How does a small helical protein hold on to a surface where greasy and polar side chains lie side by side? That is the problem at this site on the crossover junction endodeoxyribonuclease RuvC from Brachyspira hyodysenteriae. The site is mostly helical, with leucine, isoleucine and phenylalanine set among serine, glutamine and arginine. A binder has to cover the nonpolar surface without leaving polar groups cut off from both water and a partner.

The target sequence is: MITLGIDPGFARCGYAFIEAKNSAYKIVDSGLIETFQNQEYNQRLSFIYTQLDELIKKYKPNNAAIEELFFSKNTKTAIKVAEARGVIILALTLNNIEFQEYKPKEVKSQITGNGNANKDAMMKMVNLFTGSNIIQDDTADAVAIALAHASRNRIFNDIK

The starting design, an 89-residue minibinder, is: SYKKMLKAGEKLLKKNLDELQDVVDELKKKGASKKLIKIAKDTKKEVEDFKDKMIKKGKDSPDKKDVIAQIDGKLLFAETMIFRLEEKL

In silico complex, binder last:
Amino acid sequence: MITLGIDPGFARCGYAFIEAKNSAYKIVDSGLIETFQNQEYNQRLSFIYTQLDELIKKYKPNNAAIEELFFSKNTKTAIKVAEARGVIILALTLNNIEFQEYKPKEVKSQITGNGNANKDAMMKMVNLFTGSNIIQDDTADAVAIALAHASRNRIFNDIK
Amino acid sequence: SYKKMLKAGEKLLKKNLDELQDVVDELKKKGASKKLIKIAKDTKKEVEDFKDKMIKKGKDSPDKKDVIAQIDGKLLFAETMIFRLEEKL
């Protein structure tokens, strides 16, 4: 089973594909979809779509997770991220990929057992669960989102 | 139901604690390093402390989904640590 995790962004959109195998998780692929200010706005959105669509077709994930947006008072940056997120959801929908949204606290709780975990604690658990040695990586949040989704429902599955 | 989920979570955490104790005992029996035995003991203590706190606080939590996620996370931690420690046996 392969889970796609997405850390949405307009200029920098993080993605990770995680395979669950024998009580371990492996990073199949991770990276950034980057767009730049010298590109036309509509072309930036189109690029996000086409890159994600290509990745989905290459890896054929069974499901996906995307970080939920939380806005207190951000306007311009928040709007652009929300528009990029809409394009990402369209790519998932057109490829018939079911997805769930995660708040940052939910990801932290699912990965560390502590909803207030810092970045160091999150990275430690990501490395433990994937057998990786990621020190500082712009894709770490996308990996964590994918892991949270791939590792979910332990209690519910036991009750079944 | 949430109460049913909490009880199942507690049962799974207790199972992990029993398995961690078995791992501690086997590491000692096979003469593993003091450092490795301490990692196993510390892991068991971390899971035990979490279980005790979550059972107390989780029943009346205003964020029930977060409690379930935290228990899932600790279960994953315990299961992963058991797997890694058993590789050393």

The binder meets the target mainly through its third helix, with further contacts from its first. Each step makes one or more substitutions in the baseline, meaning the best design so far, and is judged against it. All structures and binding effects described here come from computation, and it would take experiments to confirm them.

What does L76->M do in the middle of the binder's third helix?

It is predicted to be neutral. The leucine rests against target Y25, F129 and R154. Methionine, similar in size but more flexible, keeps those neighbors and adds target S151, while binder D72 loses touch with target Q110. The two side chains appear to serve about equally well in this setting, and the starting design remains the baseline.

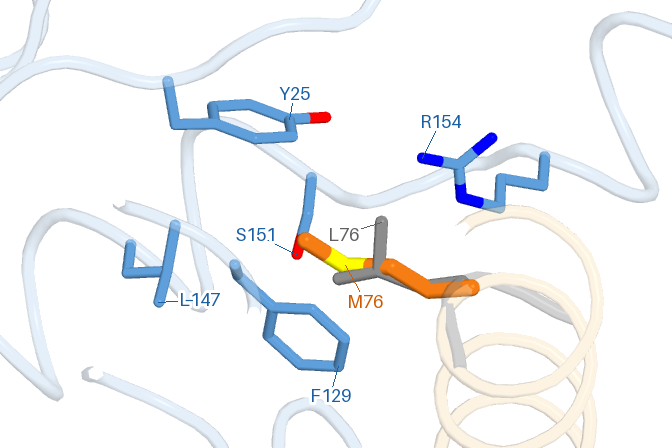
Binder L76->M, with the old side chain in gray, the new one in orange, and target Y25, F129, L147, S151 and R154 in blue. In every panel, a dashed line is a polar contact in that particular model; a bond that most other predictions lack is treated as absent in the text.

How does K11->R, in the first helix, affect the design?

Predicted binding is stronger. The lysine has no lasting contact with the target, whereas the arginine forms a salt bridge with target D158. The charge is unchanged, so the gain may come from arginine's longer reach and its broad guanidinium group, which pairs well with a carboxylate. Elsewhere, binder L75 comes against target I155, and binder D66 stops packing against target K105. R11 joins the baseline.

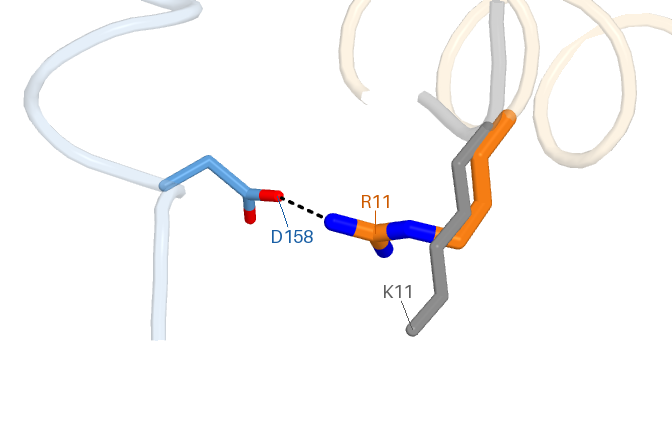
Binder K11->R, shown with target D158.

What happens when G9->F puts an aromatic ring on the first helix?

The modelled interaction stays about as strong. Glycine only grazes target I155, while phenylalanine lies against both I155 and I159. Other contacts rearrange: binder L12 moves from target D158 to I159, binder A69 meets target Q110, and binder D72 pairs with target R152. However, binder M5 leaves target I155, and the salt bridge from binder R11 disappears. The gains and losses plausibly cancel, and G9 stays.

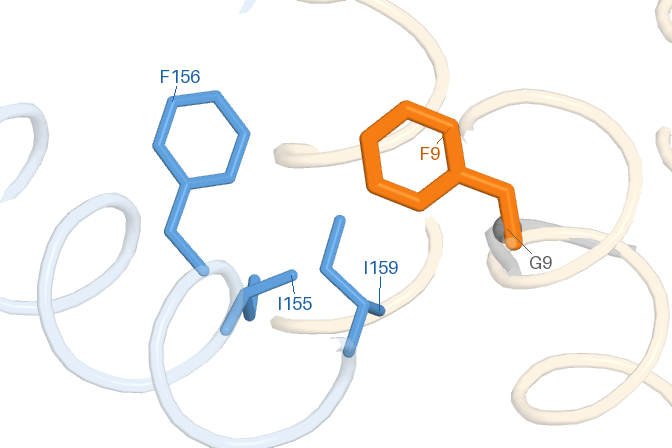
Binder G9->F near target I155, F156 and I159, with the old binder laid onto the new pose.

And if neighboring leucines in the third helix change together, as L75->F + L76->F?

This step is computed to be strongly unfavorable. In the baseline, binder L75 touches target R154 and I155, and binder L76 touches target Y25, F129 and R154. The variant cannot be placed on the target with confidence, so its contacts cannot be read. Two rigid rings may be too bulky for this stretch of the interface, but neither substitution can be blamed individually. Both are dropped.

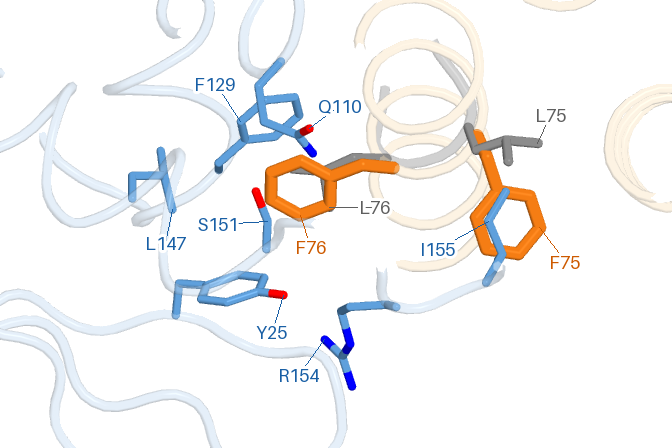
Binder L75->F + L76->F, with target residues including Y25, F129, R154 and I155.

What comes of D72->L + L76->M?

The pair is predicted to be beneficial. Binder D72 lies against target R154 and hydrogen bonds to the backbone of target N153, R154 and I155. Leucine gives up those bonds and instead nestles among target Q110, R152, I155 and F156. At binder position 76, methionine keeps target F129 but exchanges Y25 and R154 for Q110, I111 and S151. Binder A69 also gains target Q110, and binder F83 reaches target A24. In the first helix, M5 loses target I155, and R11 and L12 both lose target D158.

A reasonable reading is that nonpolar packing suits this patch better than an aspartate, which is costly to pull out of water. Since L76->M alone is neutral in the starting design, the benefit probably involves L72, but it may need both substitutions. Both are carried forward.

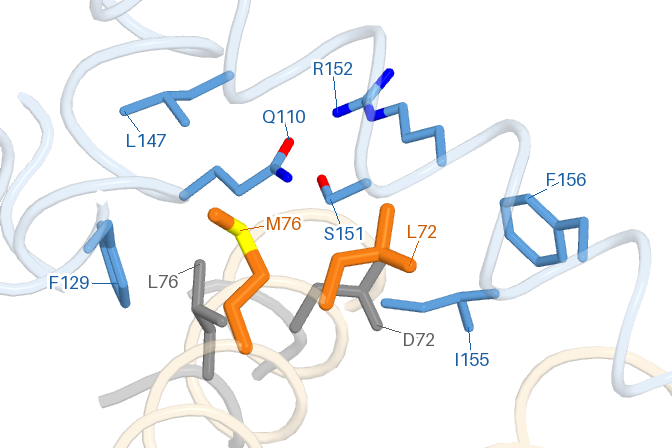
Binder D72->L + L76->M among target Q110, F129, L147, S151, R152, I155 and F156.

How does the design respond to F83->M, farther along the third helix?

The modelled interaction gets stronger. Both side chains touch A24, on a strand of the target, and no other contact changes, so the contacts do not explain the gain. A flexible methionine may simply settle against this small residue more easily than a rigid ring does. M83 becomes part of the baseline.

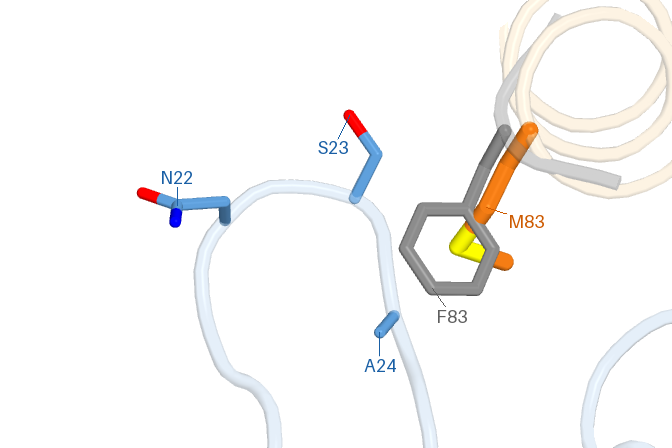
Binder F83->M beside target N22, S23 and A24.

Does A40->G, in the second helix, make a difference?

It is predicted to be neutral. Neither alanine nor glycine makes a persistent contact with the target from this position. Glycine generally makes a helix less stable, but no such cost shows in this outcome. The baseline keeps A40.

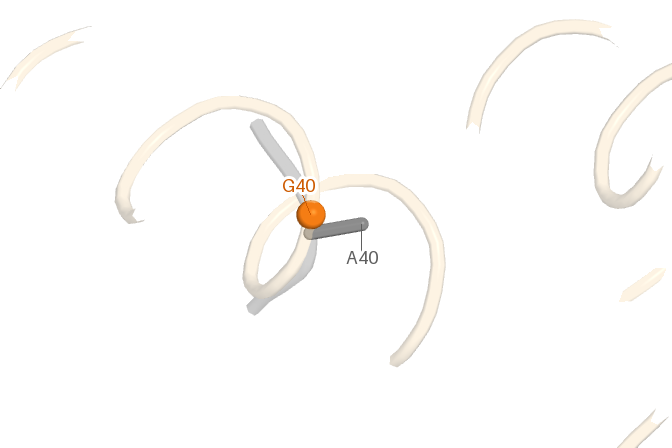
Binder A40->G, with no target residue close enough to be drawn.

What follows when D63->A takes a charge off a binder loop?

Predicted binding is essentially unchanged. The aspartate forms a salt bridge with target K105, which alanine cannot make, and meanwhile binder I68 gains a contact with target F156. That packing may offset the loss, or the bridge may be worth little, as is common where water competes for the charges. D63 is retained.

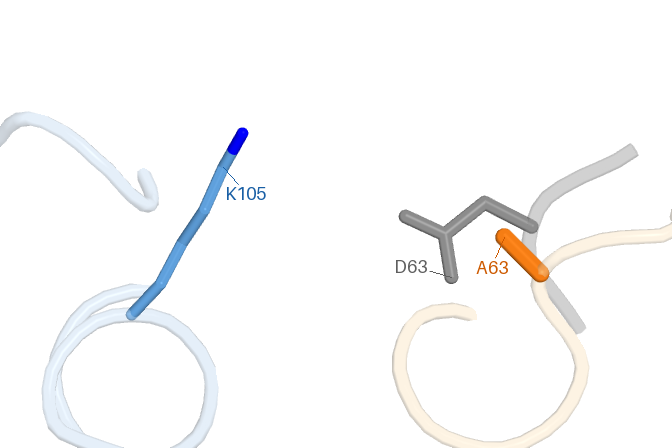
Binder D63->A, shown with target K105.

What about returning to position 11 with R11->L?

This substitution is expected neither to help nor to hurt. The arginine has been without its bridge to target D158 since the changes at binder positions 72 and 76, and leucine finds no steady partner either. A residue that helps in one baseline can evidently matter less once the interface shifts. R11 stays in place.

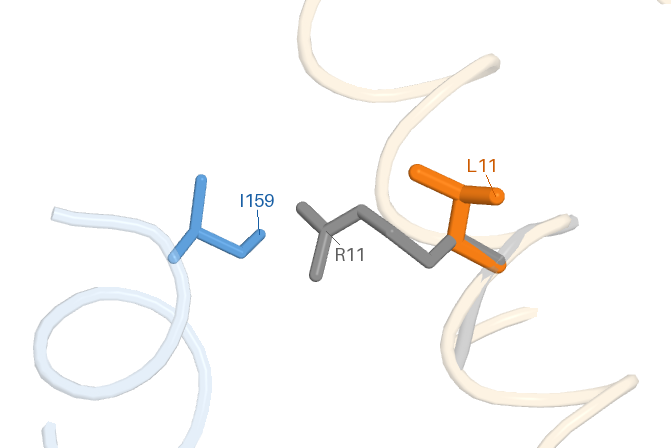
Binder R11->L, shown with target I159.

What is the effect of adding a hydroxyl through F77->Y?

The computed effect is neutral. Phenylalanine leans on target L128, and tyrosine keeps that contact while also reaching target F129. The ring they share probably does the useful work, and the extra contact brings no clear predicted advantage. The baseline continues with F77.

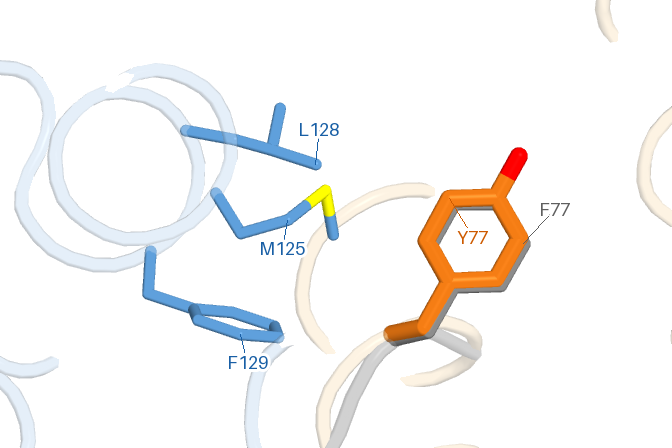
Binder F77->Y beside target M125, L128 and F129.

How does M5->F fare near the start of the first helix?

It is computed to be favorable. In this baseline the methionine touches only target F156, whereas phenylalanine spans F156 and I159. A broad, rigid ring plausibly covers this hydrophobic patch more fully, and it has less freedom to lose on binding than a methionine chain. F5 is carried forward.

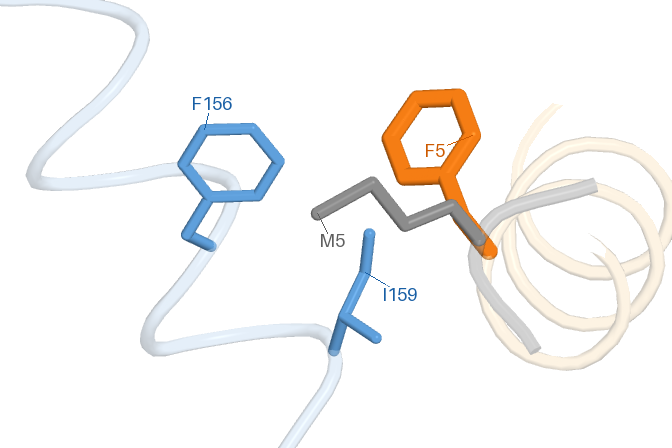
Binder M5->F with target F156 and I159.

What does the longer side chain of A69->M do in the third helix?

Predicted binding is weaker. Alanine's methyl group sits against target S109 and Q110. Methionine keeps Q110 but trades S109 for target E106. The helices probably approach closely here, so a longer nonpolar chain would have to turn toward polar and charged neighbors that offer it little. A69 stays.

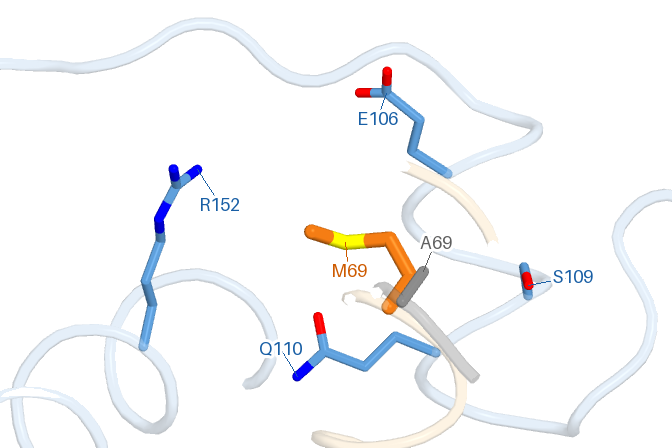
Binder A69->M among target E106, S109, Q110 and R152.

How does T80->M play out?

It is predicted to be deleterious. Threonine and methionine both contact target L128 and F129, but with methionine, binder M81 loses its hold on L128, and binder E79 lies near the like charge of target D158. Binder L72 does gain target F156. The larger side chain seems to shift the way the helix sits, at a net cost, so the baseline keeps T80.

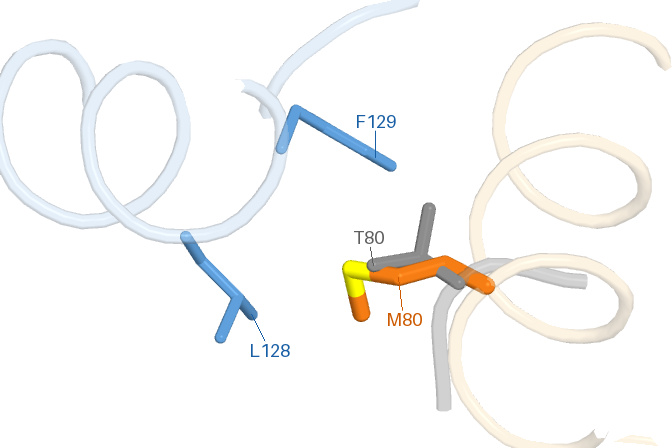
Binder T80->M with target L128 and F129.

What if the loop takes a large aromatic residue, with D63->W?

The modelled interaction is about the same. In the present baseline, D63 has no stable contact with the target, and tryptophan makes none either. Taken with the alanine result, this suggests that the position contributes little whether its side chain is charged, small or large. The substitution is not adopted.

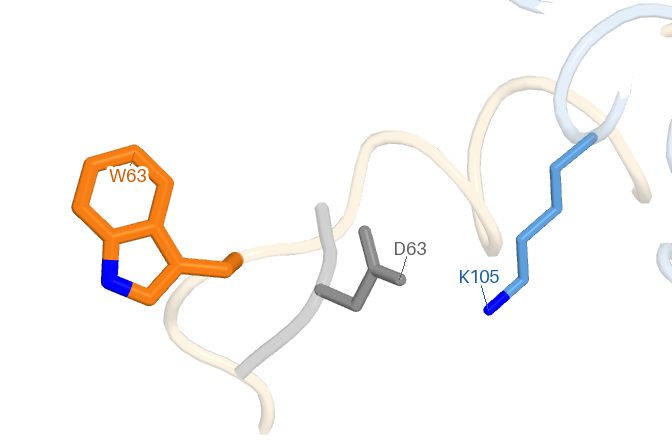
Binder D63->W, shown with target K105.

And what does tryptophan do in the third helix, as A69->W?

It is expected to hurt. Where alanine touches target S109 and Q110, tryptophan spreads over target Y102, E106, Q110 and R152. Like methionine, it loses S109, which supports the inference that a close fit at this position matters more than a wide reach. Alanine remains in the baseline.

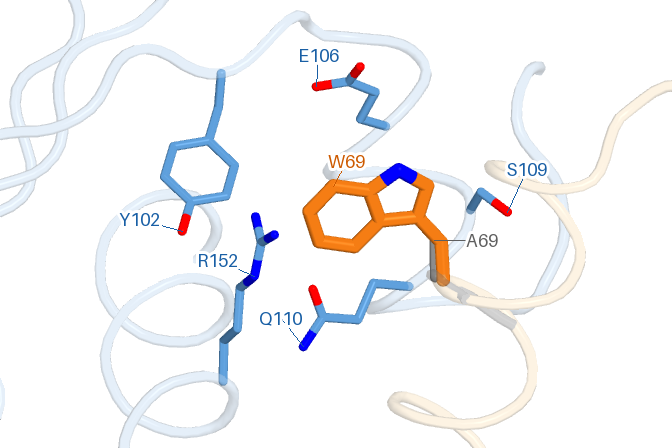
Binder A69->W among target Y102, E106, S109, Q110 and R152.

Where does T80->L leave the design?

The modelled interaction gets weaker. Leucine touches target L128 and F129 just as threonine does, and binder L72 gains target F156, but binder M81 again parts from target L128. That loss accompanies both leucine and methionine, so extra bulk displacing a neighbor is a likelier common cause than the charge repulsion seen only with methionine. T80 is kept.

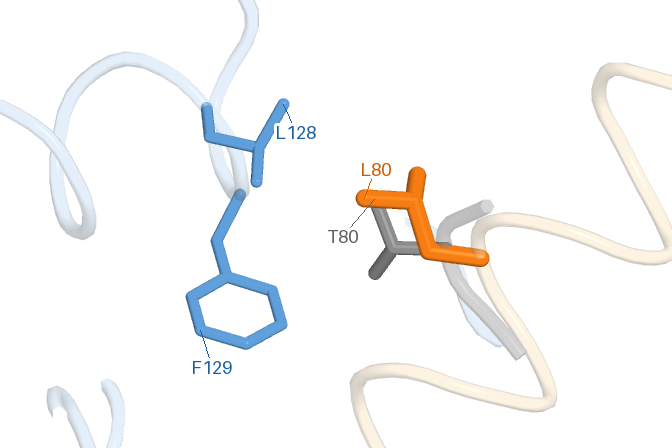
Binder T80->L with target L128 and F129.

Which design comes out best overall?

It is the one carrying M5->F + K11->R + D72->L + L76->M + F83->M. Its predicted binding is far stronger than that of the starting design, and its interface is modelled with confidence.

Its sequence is: SYKKFLKAGERLLKKNLDELQDVVDELKKKGASKKLIKIAKDTKKEVEDFKDKMIKKGKDSPDKKDVIAQILGKLMFAETMIMRLEEKL

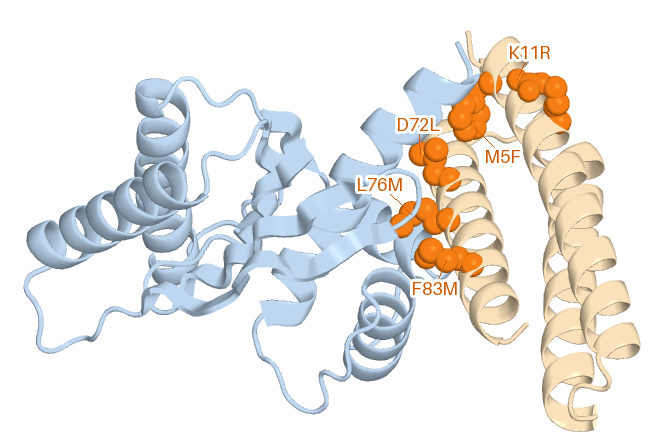
The whole final complex, with the target in pale blue, the binder in pale orange, and the side chains that differ from the start as orange spheres.

So what does this target want from a binder?

The predictions favor a largely nonpolar, closely fitted face on the third helix. At its center are L72, against target Q110, R152 and I155, and M76, against target Q110, F129 and S151, which are favored as a pair. Binder L75 also covers target I155, binder F77 and M81 cover target L128, and a flexible M83 is preferred to a ring beside target A24. On the first helix, an aromatic residue is favored at position 5, over target F156 and I159, with binder A8 also touching I159.

Polar contacts border this face in the model: binder D66 hydrogen bonds to target S109, binder E79 pairs with target R154, and binder R84 bonds to the backbone of target L128, although no step tests them directly. Binder R11 is computed to help while it reaches target D158, but later appears replaceable. The substitutions tried at binder positions 9, 40, 63 and 77 leave predicted binding about the same.

What the predictions disfavor is added bulk where the third helix already seems to fit closely. They favor keeping a small alanine at position 69 and a compact threonine at position 80, and avoiding phenylalanines at 75 and 76 together.